# A nanobody against a Bacillaceae DUF1878 protein

Our target was a DUF1878 domain-containing protein from Bacillaceae.

Target sequence: MDSIEKRLETLEYYQTLFFQMIDKNAGPFFHLVIKNGLTKEEIEGIHAICQELQSQYEDQKAQGLVIYTDLLTQFAGQLHPKLNVDETVQALLKQSLYRELMEEFSKIIHA

Starting nanobody, numbered sequentially along the chain: QVQLQESGGGLVQAGGSLRLSCTASGRINIILKIGWFRQAPGKDREFVAAIRWSDGTTDNAGSVKGRFTISRDNAKNTVYLQMNSLKPEDTAVYYCAARDVSNPRDLEKYTYWGQGTQVTVSS

The two are predicted to dock like this:
């Protein structure tokens, strides 16, 4: 029976093989978080941040607000420090995660 | 929250080359762009070149197009300005500056600035 260490080594090796085989354009956010070595909890934390901000975005939009720089500031303040803010916004947008929110963030960043 | 340190300035003869470096530290994950600006004595500060932190897209002022190249080394958090075919009119203090997410509504506002490095081009 293989030790836990040997099984982890084998799985980590398989991960490198899969990473070479995948088209990073199909999952740019997943590629980004794997490349930077984020844990499951850290990735779930990013989703929680985005879900909360998307809820706030929908509320603000329904109230007639058209300026969302406060949400981008909150996103930047809460995002994991390993991840660049602009790169993460683009990765989420390209993967169609939180699309409307990320479109607004991208507009602010590139305006 | 972001500190910038320039290096690489000096004295060079016309036609020569210099490479300026700008090393970023602190909360570098909020950086959107790193830019180079220059200011000659008695003149306004002018834009030279910039690079987007995330994808390496560059923008150069027309006066330096074809002569200056901006690049980034991700591993060192360093941006370079390679200056070739230098002319006496390139003489100035060169500043590295960072635009970050804390000022997303002011496209010309660079929040963090280095102390500057002197470039002198003799004829």

Every structure and effect you will meet here was predicted by computer, and none was confirmed by experiment.

## The three loops and target Val85

We began with p.Trp53Thr + p.Val101Tyr. In the binder's CDR2, Trp53 grazed target Asn84, while Val101 in CDR3 rested against target Val85. Next to the parent, meaning the best design so far, this variant was predicted to bind far worse. It had no reliable pose to inspect. Tyrosine may have been too bulky for valine's spot, though losing the tryptophan could also have mattered.

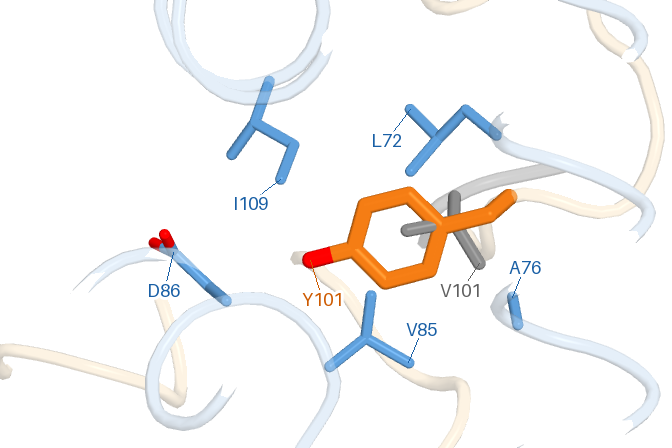
The p.Val101Tyr swap near target Val85 and Ile109, with the old side chain gray, the new one orange and target residues blue. Each close-up shows one of several predicted models, with close polar atoms joined by dashes; the text counts only contacts that most of the models share.

Then came p.Arg27Ile + p.Asn29Asp + p.Ile31Ser, all in CDR1. Arg27 hydrogen-bonded to the backbone of target Ala76. Asn29 lay against target Pro81 and bonded to the backbone of Leu83, while its own backbone bonded to target Asn84 and Val85. The backbone of Ile31 also bonded to target Asn84. Per the model, binding fell steeply, and no convincing complex formed. Think about aspartate here: it resembles asparagine in shape, but lacks the amide that can donate a hydrogen bond to a carbonyl. That was one plausible cause among the three swaps.

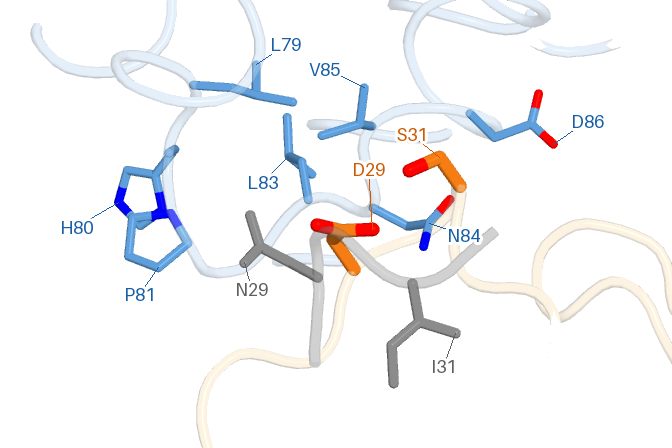
The p.Asn29Asp + p.Ile31Ser swaps, laid onto the parent's pose beside target Pro81, Leu83 and Asn84.

In p.Arg52Ser + p.Pro104His, the binder's Arg52 had lightly touched target Asp86 and His110, and Pro104 had leaned on target Thr69. What we got was a large decline in predicted binding, with the pose left uncertain. Serine gave up a positive charge near an acid, and histidine gave up proline's restraint on CDR3. Either might have hurt.

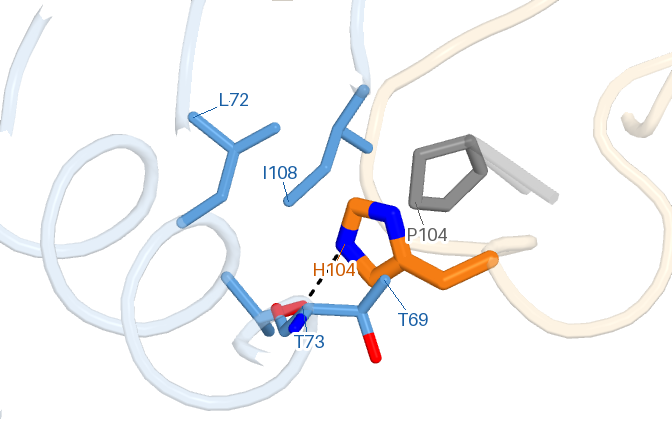
The p.Pro104His swap near target Thr69, Leu72 and Thr73.

Take p.Ile31Thr + p.Val101Tyr, which altered the binder residues meeting target Asn84 and Val85, respectively. Modelled binding deteriorated sharply, again without a trustworthy pose. Tyr101 recurring with a different partner strengthened the suspicion of crowding, without isolating it.

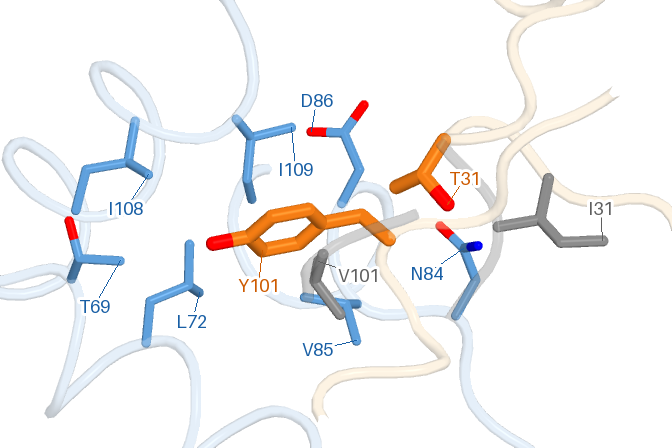
The p.Val101Tyr + p.Ile31Thr swaps among target Asn84, Val85 and Ile109.

## CDR1 and target Asn84

We moved to p.Ile28Thr + p.Thr57Ser. The binder's Ile28 only brushed target Asn84, and Thr57 in CDR2 had no lasting contact. This variant was predicted to bind about as well as the parent, which stayed in place. Thr28 kept the light touch, Ser57 stayed clear of the target, and binder Arg52 settled against target His110. Both swapped positions seemed peripheral enough to tolerate these changes.

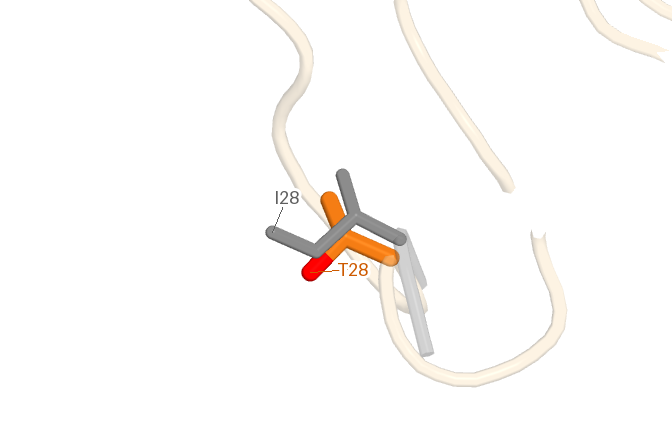
The p.Ile28Thr swap, with no target residue near enough to draw.

Next was p.Ile31Thr + p.Leu32Met + p.Arg105Asn. Ile31 supplied its backbone bond to target Asn84, Leu32 sat against target Asp86 and Ile109, and Arg105 in CDR3 skimmed target Thr69. Computed binding dropped far below the parent's, and the model could not place the binder confidently. Threonine can make the same backbone bond as isoleucine, so if position 31 was responsible, its side chain perhaps helped shape the loop.

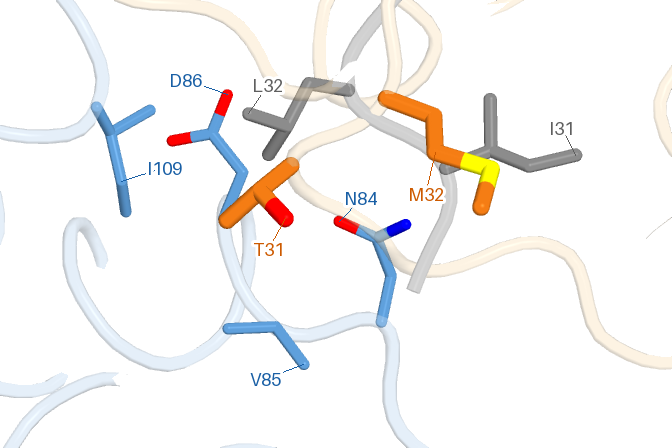
The p.Ile31Thr + p.Leu32Met swaps, laid onto the parent's pose near target Asn84, Asp86 and Ile109.

With p.Arg27Phe + p.Asn29Asp, we returned to the binder residues bonded to the backbones of target Ala76 and Leu83. The result was a severe decline in expected binding and no dependable pose. Neither new side chain could readily donate a hydrogen bond, which probably suited exposed target carbonyls poorly.

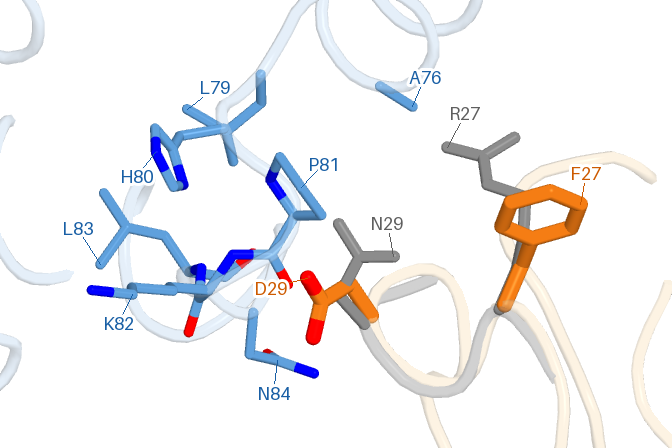
The p.Asn29Asp + p.Arg27Phe swaps, laid onto the parent's pose near target Ala76, Pro81 and Leu83.

## Around target Asp86 and Ile109

Now consider p.Leu32Ile + p.Val101Ile + p.Glu108Arg. Leu32 contacted target Asp86 and Ile109, Val101 contacted target Val85, and the binder's Glu108 in CDR3 had no steady partner. Predicted binding improved, and this variant became the parent. Ile32 kept its packing on target Ile109 but not on Asp86, while Ile101 spanned target Val85 and Ile109. Binder Arg108 grazed target Ala111, and Arg52 rested on target His110. One extra carbon at position 101 may have filled the hydrophobic patch better, although the three swaps shared the credit.

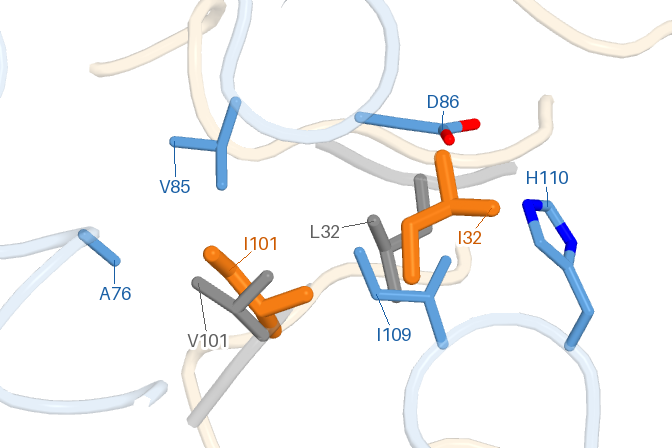
The p.Val101Ile + p.Leu32Ile swaps beside target Val85, Asp86 and Ile109.

A single swap followed, p.Ile28Leu, at the binder position that brushed target Asn84. In the prediction, it bound about as well as the parent and was not kept. Leucine made the same faint contact, suggesting that branching mattered little here.

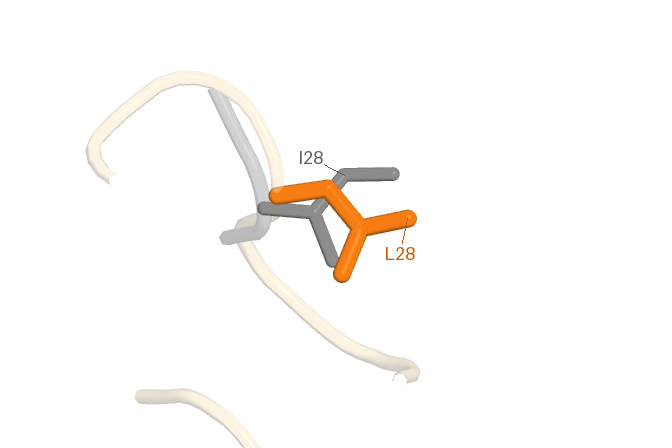
The p.Ile28Leu swap, with no target residue within drawing range.

Then we had p.Ile31Glu + p.Ser54Gly. Ile31 bonded through its backbone to target Asn84, and Ser54 in CDR2 lay against target Glu87. Per the model, binding moved far downward, leaving no credible pose. Glutamate brought negative charge toward target Asp86 and Glu87, so repulsion was possible. So were a disturbed CDR1 and the loss of serine's contact.

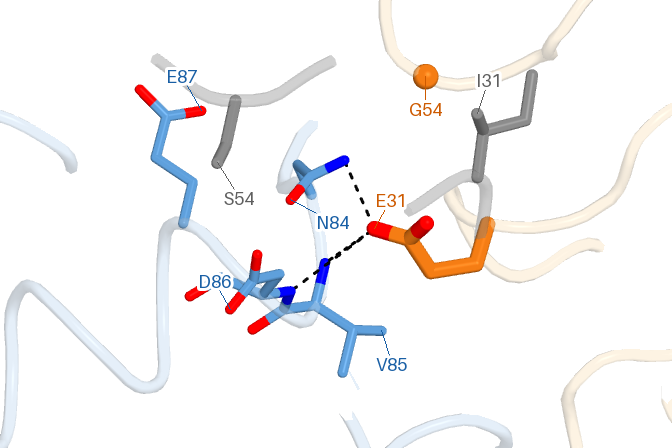
The p.Ile31Glu + p.Ser54Gly swaps near target Asn84, Asp86 and Glu87.

The next variant, p.Ile101Leu + p.Leu107Gly, changed two CDR3 residues. Ile101 covered target Val85 and Ile109, and Leu107 pressed on target Ile108. This pair gave a decline in predicted binding. Leu101 retained only target Val85, and Gly107 merely grazed target Ala111. Both positions had lost hydrophobic contact, the likely explanation.

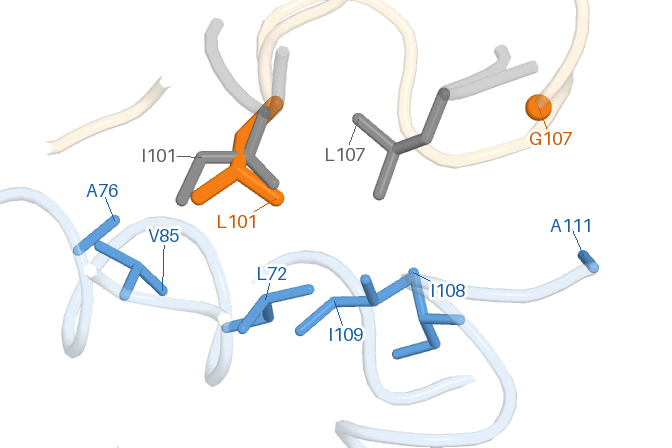
The p.Ile101Leu + p.Leu107Gly swaps near target Val85, Ile108 and Ile109.

## CDR3 and the target helices

What about p.Asp100Ala, at a CDR3 residue with no stable target contact? Modelled binding improved, and the swap was carried forward. Ala100 made no stable contact either, so direct contacts did not explain the gain. Removing a charge beside binder Ile101 may have helped the loop settle against a hydrophobic surface.

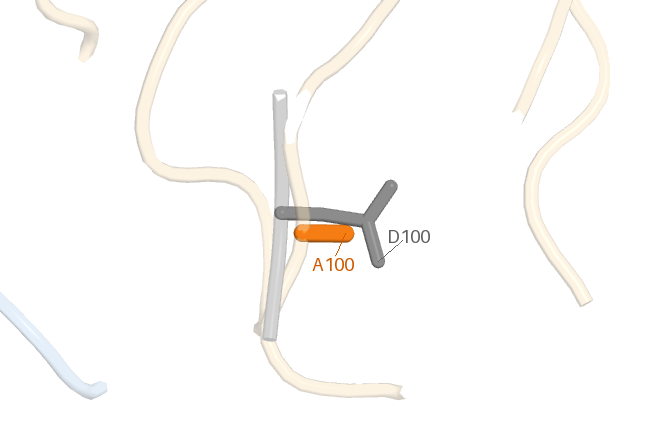
The p.Asp100Ala swap, with no target residue close enough to show.

We went on to p.Trp53Glu + p.Ile101Phe + p.Leu107Met. Trp53 grazed target Asn84, Ile101 now nestled among target Leu72, Ala76, Val85 and Ile109, and Leu107 lightly touched target Leu72 and Ile108. Next to the parent, this variant was predicted to bind far worse. Yet Glu53 and Phe101 kept the same partners, Met107 packed against target Thr69, Leu72 and Thr73, and binder Ser54 gained packing on target Asp86. The contacts alone could not account for the loss. A strained aromatic fit, or another acid near target Asp86, might have.

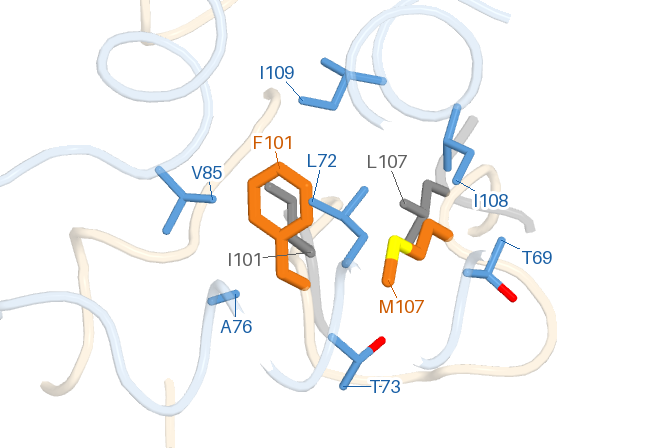
The p.Ile101Phe + p.Leu107Met swaps among target Thr69, Leu72, Val85 and Ile109.

In p.Ile30Gly + p.Asp106Gly, CDR1's Ile30 had skimmed target Ala76 and Val85, while CDR3's Asp106 had no regular partner. Computed binding went down. Gly30 only brushed target Val85, and Gly106 remained out of contact. Binder Trp53 and Ser54 gained packing on target Asn84 and Asp86, respectively, but Arg27 lost its bond to target Ala76. The glycines may have loosened the loops.

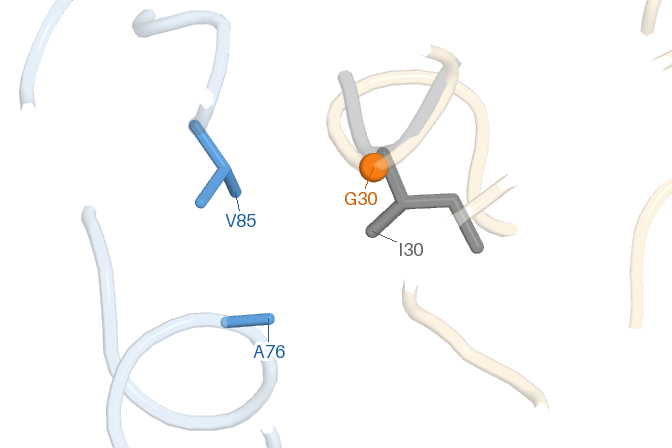
The p.Ile30Gly swap beside target Ala76 and Val85.

## The rim and the target's C-terminal end

Then came p.Ile28Leu + p.Lys109Glu. Ile28 still brushed target Asn84, and the binder's Lys109 in CDR3 had no persistent contact. These swaps brought an improvement in predicted binding and gave us a new parent. Neither position gained a partner. However, binder Arg99 formed hydrogen bonds to the backbones of target Ile108 and Ala111, and Ser54 packed against target Asp86. Since Leu28 alone had been neutral on an earlier parent, Glu109 was the likelier contributor, perhaps by helping to position Arg99.

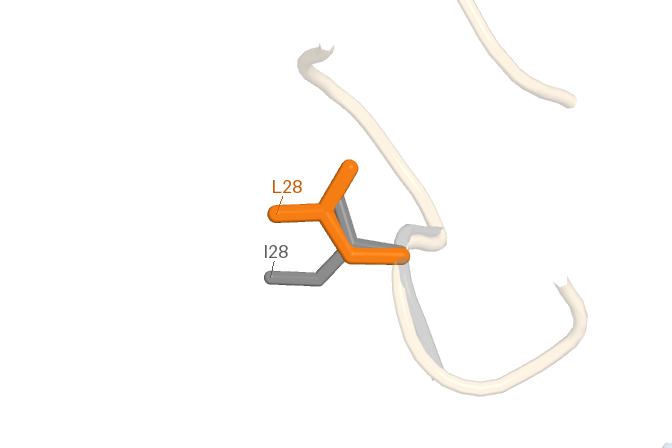
The p.Ile28Leu swap of this pair, with no target residue close enough to draw.

For p.Leu28Asn + p.Ser102Thr, the old residues made only glancing contacts, Leu28 with target Asn84 and CDR3's Ser102 with target Thr73. Expected binding deteriorated. Both light touches survived, but binder Ser54 lost its hydrogen bond and packing with target Asp86, and Arg99 lost its bond to target Ile108. The effect seemed indirect, possibly a shift in how the loops sat.

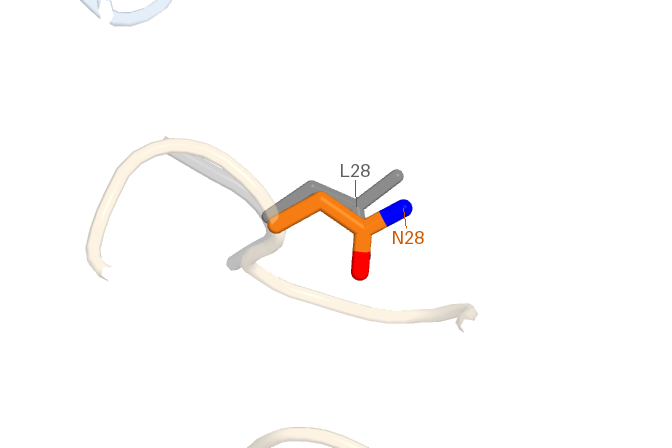
The p.Leu28Asn swap, with no target residue near enough to appear.

Look next at p.Asn29Phe + p.Arg52Lys + p.Leu107Asn. Asn29 held the target loop from Pro81 to Val85. Arg52 by now formed a salt bridge with target Asp86 and both bonded to and packed against His110. Leu107 lay on target Thr69, Thr73 and Ile108. This variant was predicted to bind far worse than the parent, and its placement was unresolved. Each swap plausibly cost something: an amide donor, arginine's broad bonding group, or a hydrophobic contact.

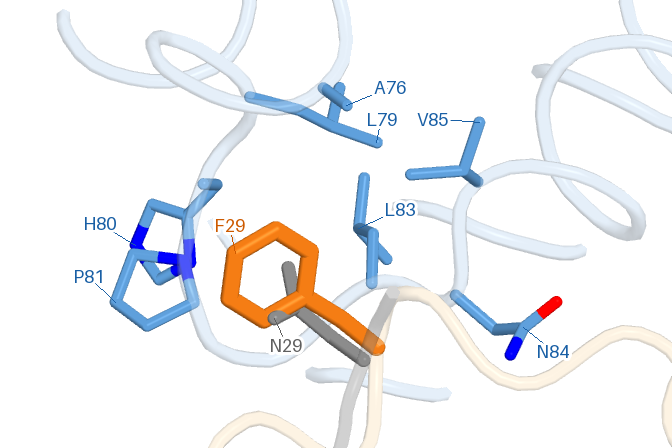
The p.Asn29Phe swap near target Pro81, Leu83, Asn84 and Val85.

In p.Arg27Lys + p.Ile32Gln + p.Arg99Lys, Arg27 had bonded to the backbone of target Ala76, Ile32 had rested on target Ile109, and Arg99 had bonded to the backbones of target Ile108, Ile109 and Ala111. Per the model, binding fell a long way. Gln32 kept its packing and added a bond to the backbone of target Ile109. But Lys27 only grazed target Ala76 and Gly77, and Lys99 had no steady contact. Binder Ile101 also let go of target Thr73, and Leu107 of target Ile108. Charge alone was apparently insufficient, as lysine lacks arginine's reach and spread of donors.

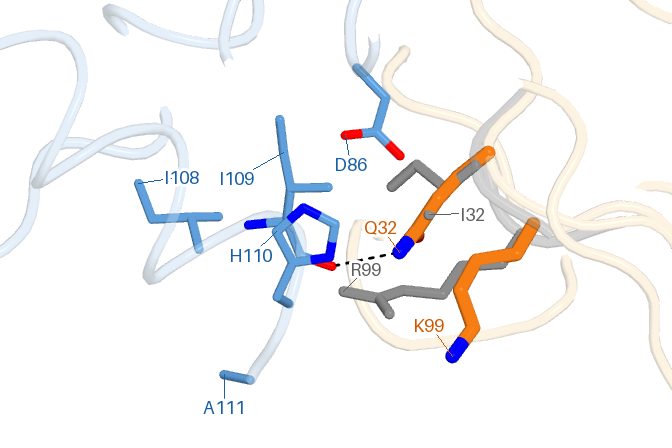
The p.Ile32Gln + p.Arg99Lys swaps near target Ile108, Ile109 and Ala111.

## The whole interface

The best design carried p.Ile28Leu + p.Leu32Ile + p.Asp100Ala + p.Val101Ile + p.Glu108Arg + p.Lys109Glu. It was predicted to bind far better than the start, with a confidently modelled interface.

Final sequence: QVQLQESGGGLVQAGGSLRLSCTASGRLNIIIKIGWFRQAPGKDREFVAAIRWSDGTTDNAGSVKGRFTISRDNAKNTVYLQMNSLKPEDTAVYYCAARAISNPRDLREYTYWGQGTQVTVSS

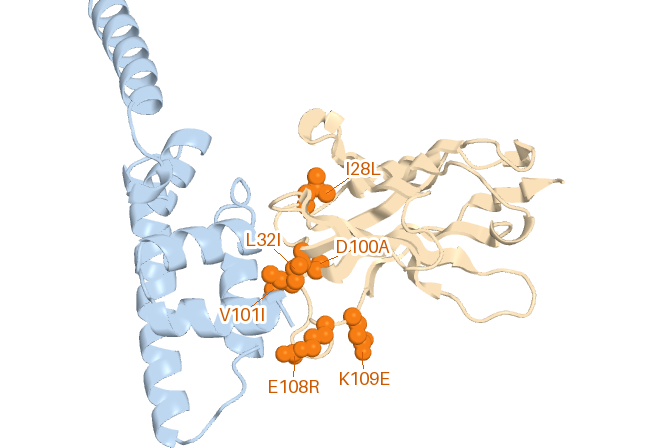
The final complex, with the target pale blue, the binder pale orange and side chains that differ from the start as orange spheres.

So what did this target want? The predictions favored hydrogen-bond donors for its exposed backbone: binder Arg27 at target Ala76, Asn29 at Leu83, and Arg99 at the target's C-terminal end. Beside target Asp86 and His110 they favored binder Arg52, with Ser54 also bonding to the acid.

For the hydrophobic patch around target Leu72, Val85 and Ile109, they favored compact aliphatic side chains: binder Ile101 in the middle, Ile32 at one edge, and Pro104 and Leu107 toward target Thr69 and Thr73. Away from direct contact, they preferred alanine to aspartate at binder position 100, and probably glutamate at 109.

What they argued against, always through combined swaps, was an aromatic ring at binder position 101, replacing Asn29 or Ile31, trading the bonding arginines for lysine, adding acids near target Asp86, and putting glycine into the loops.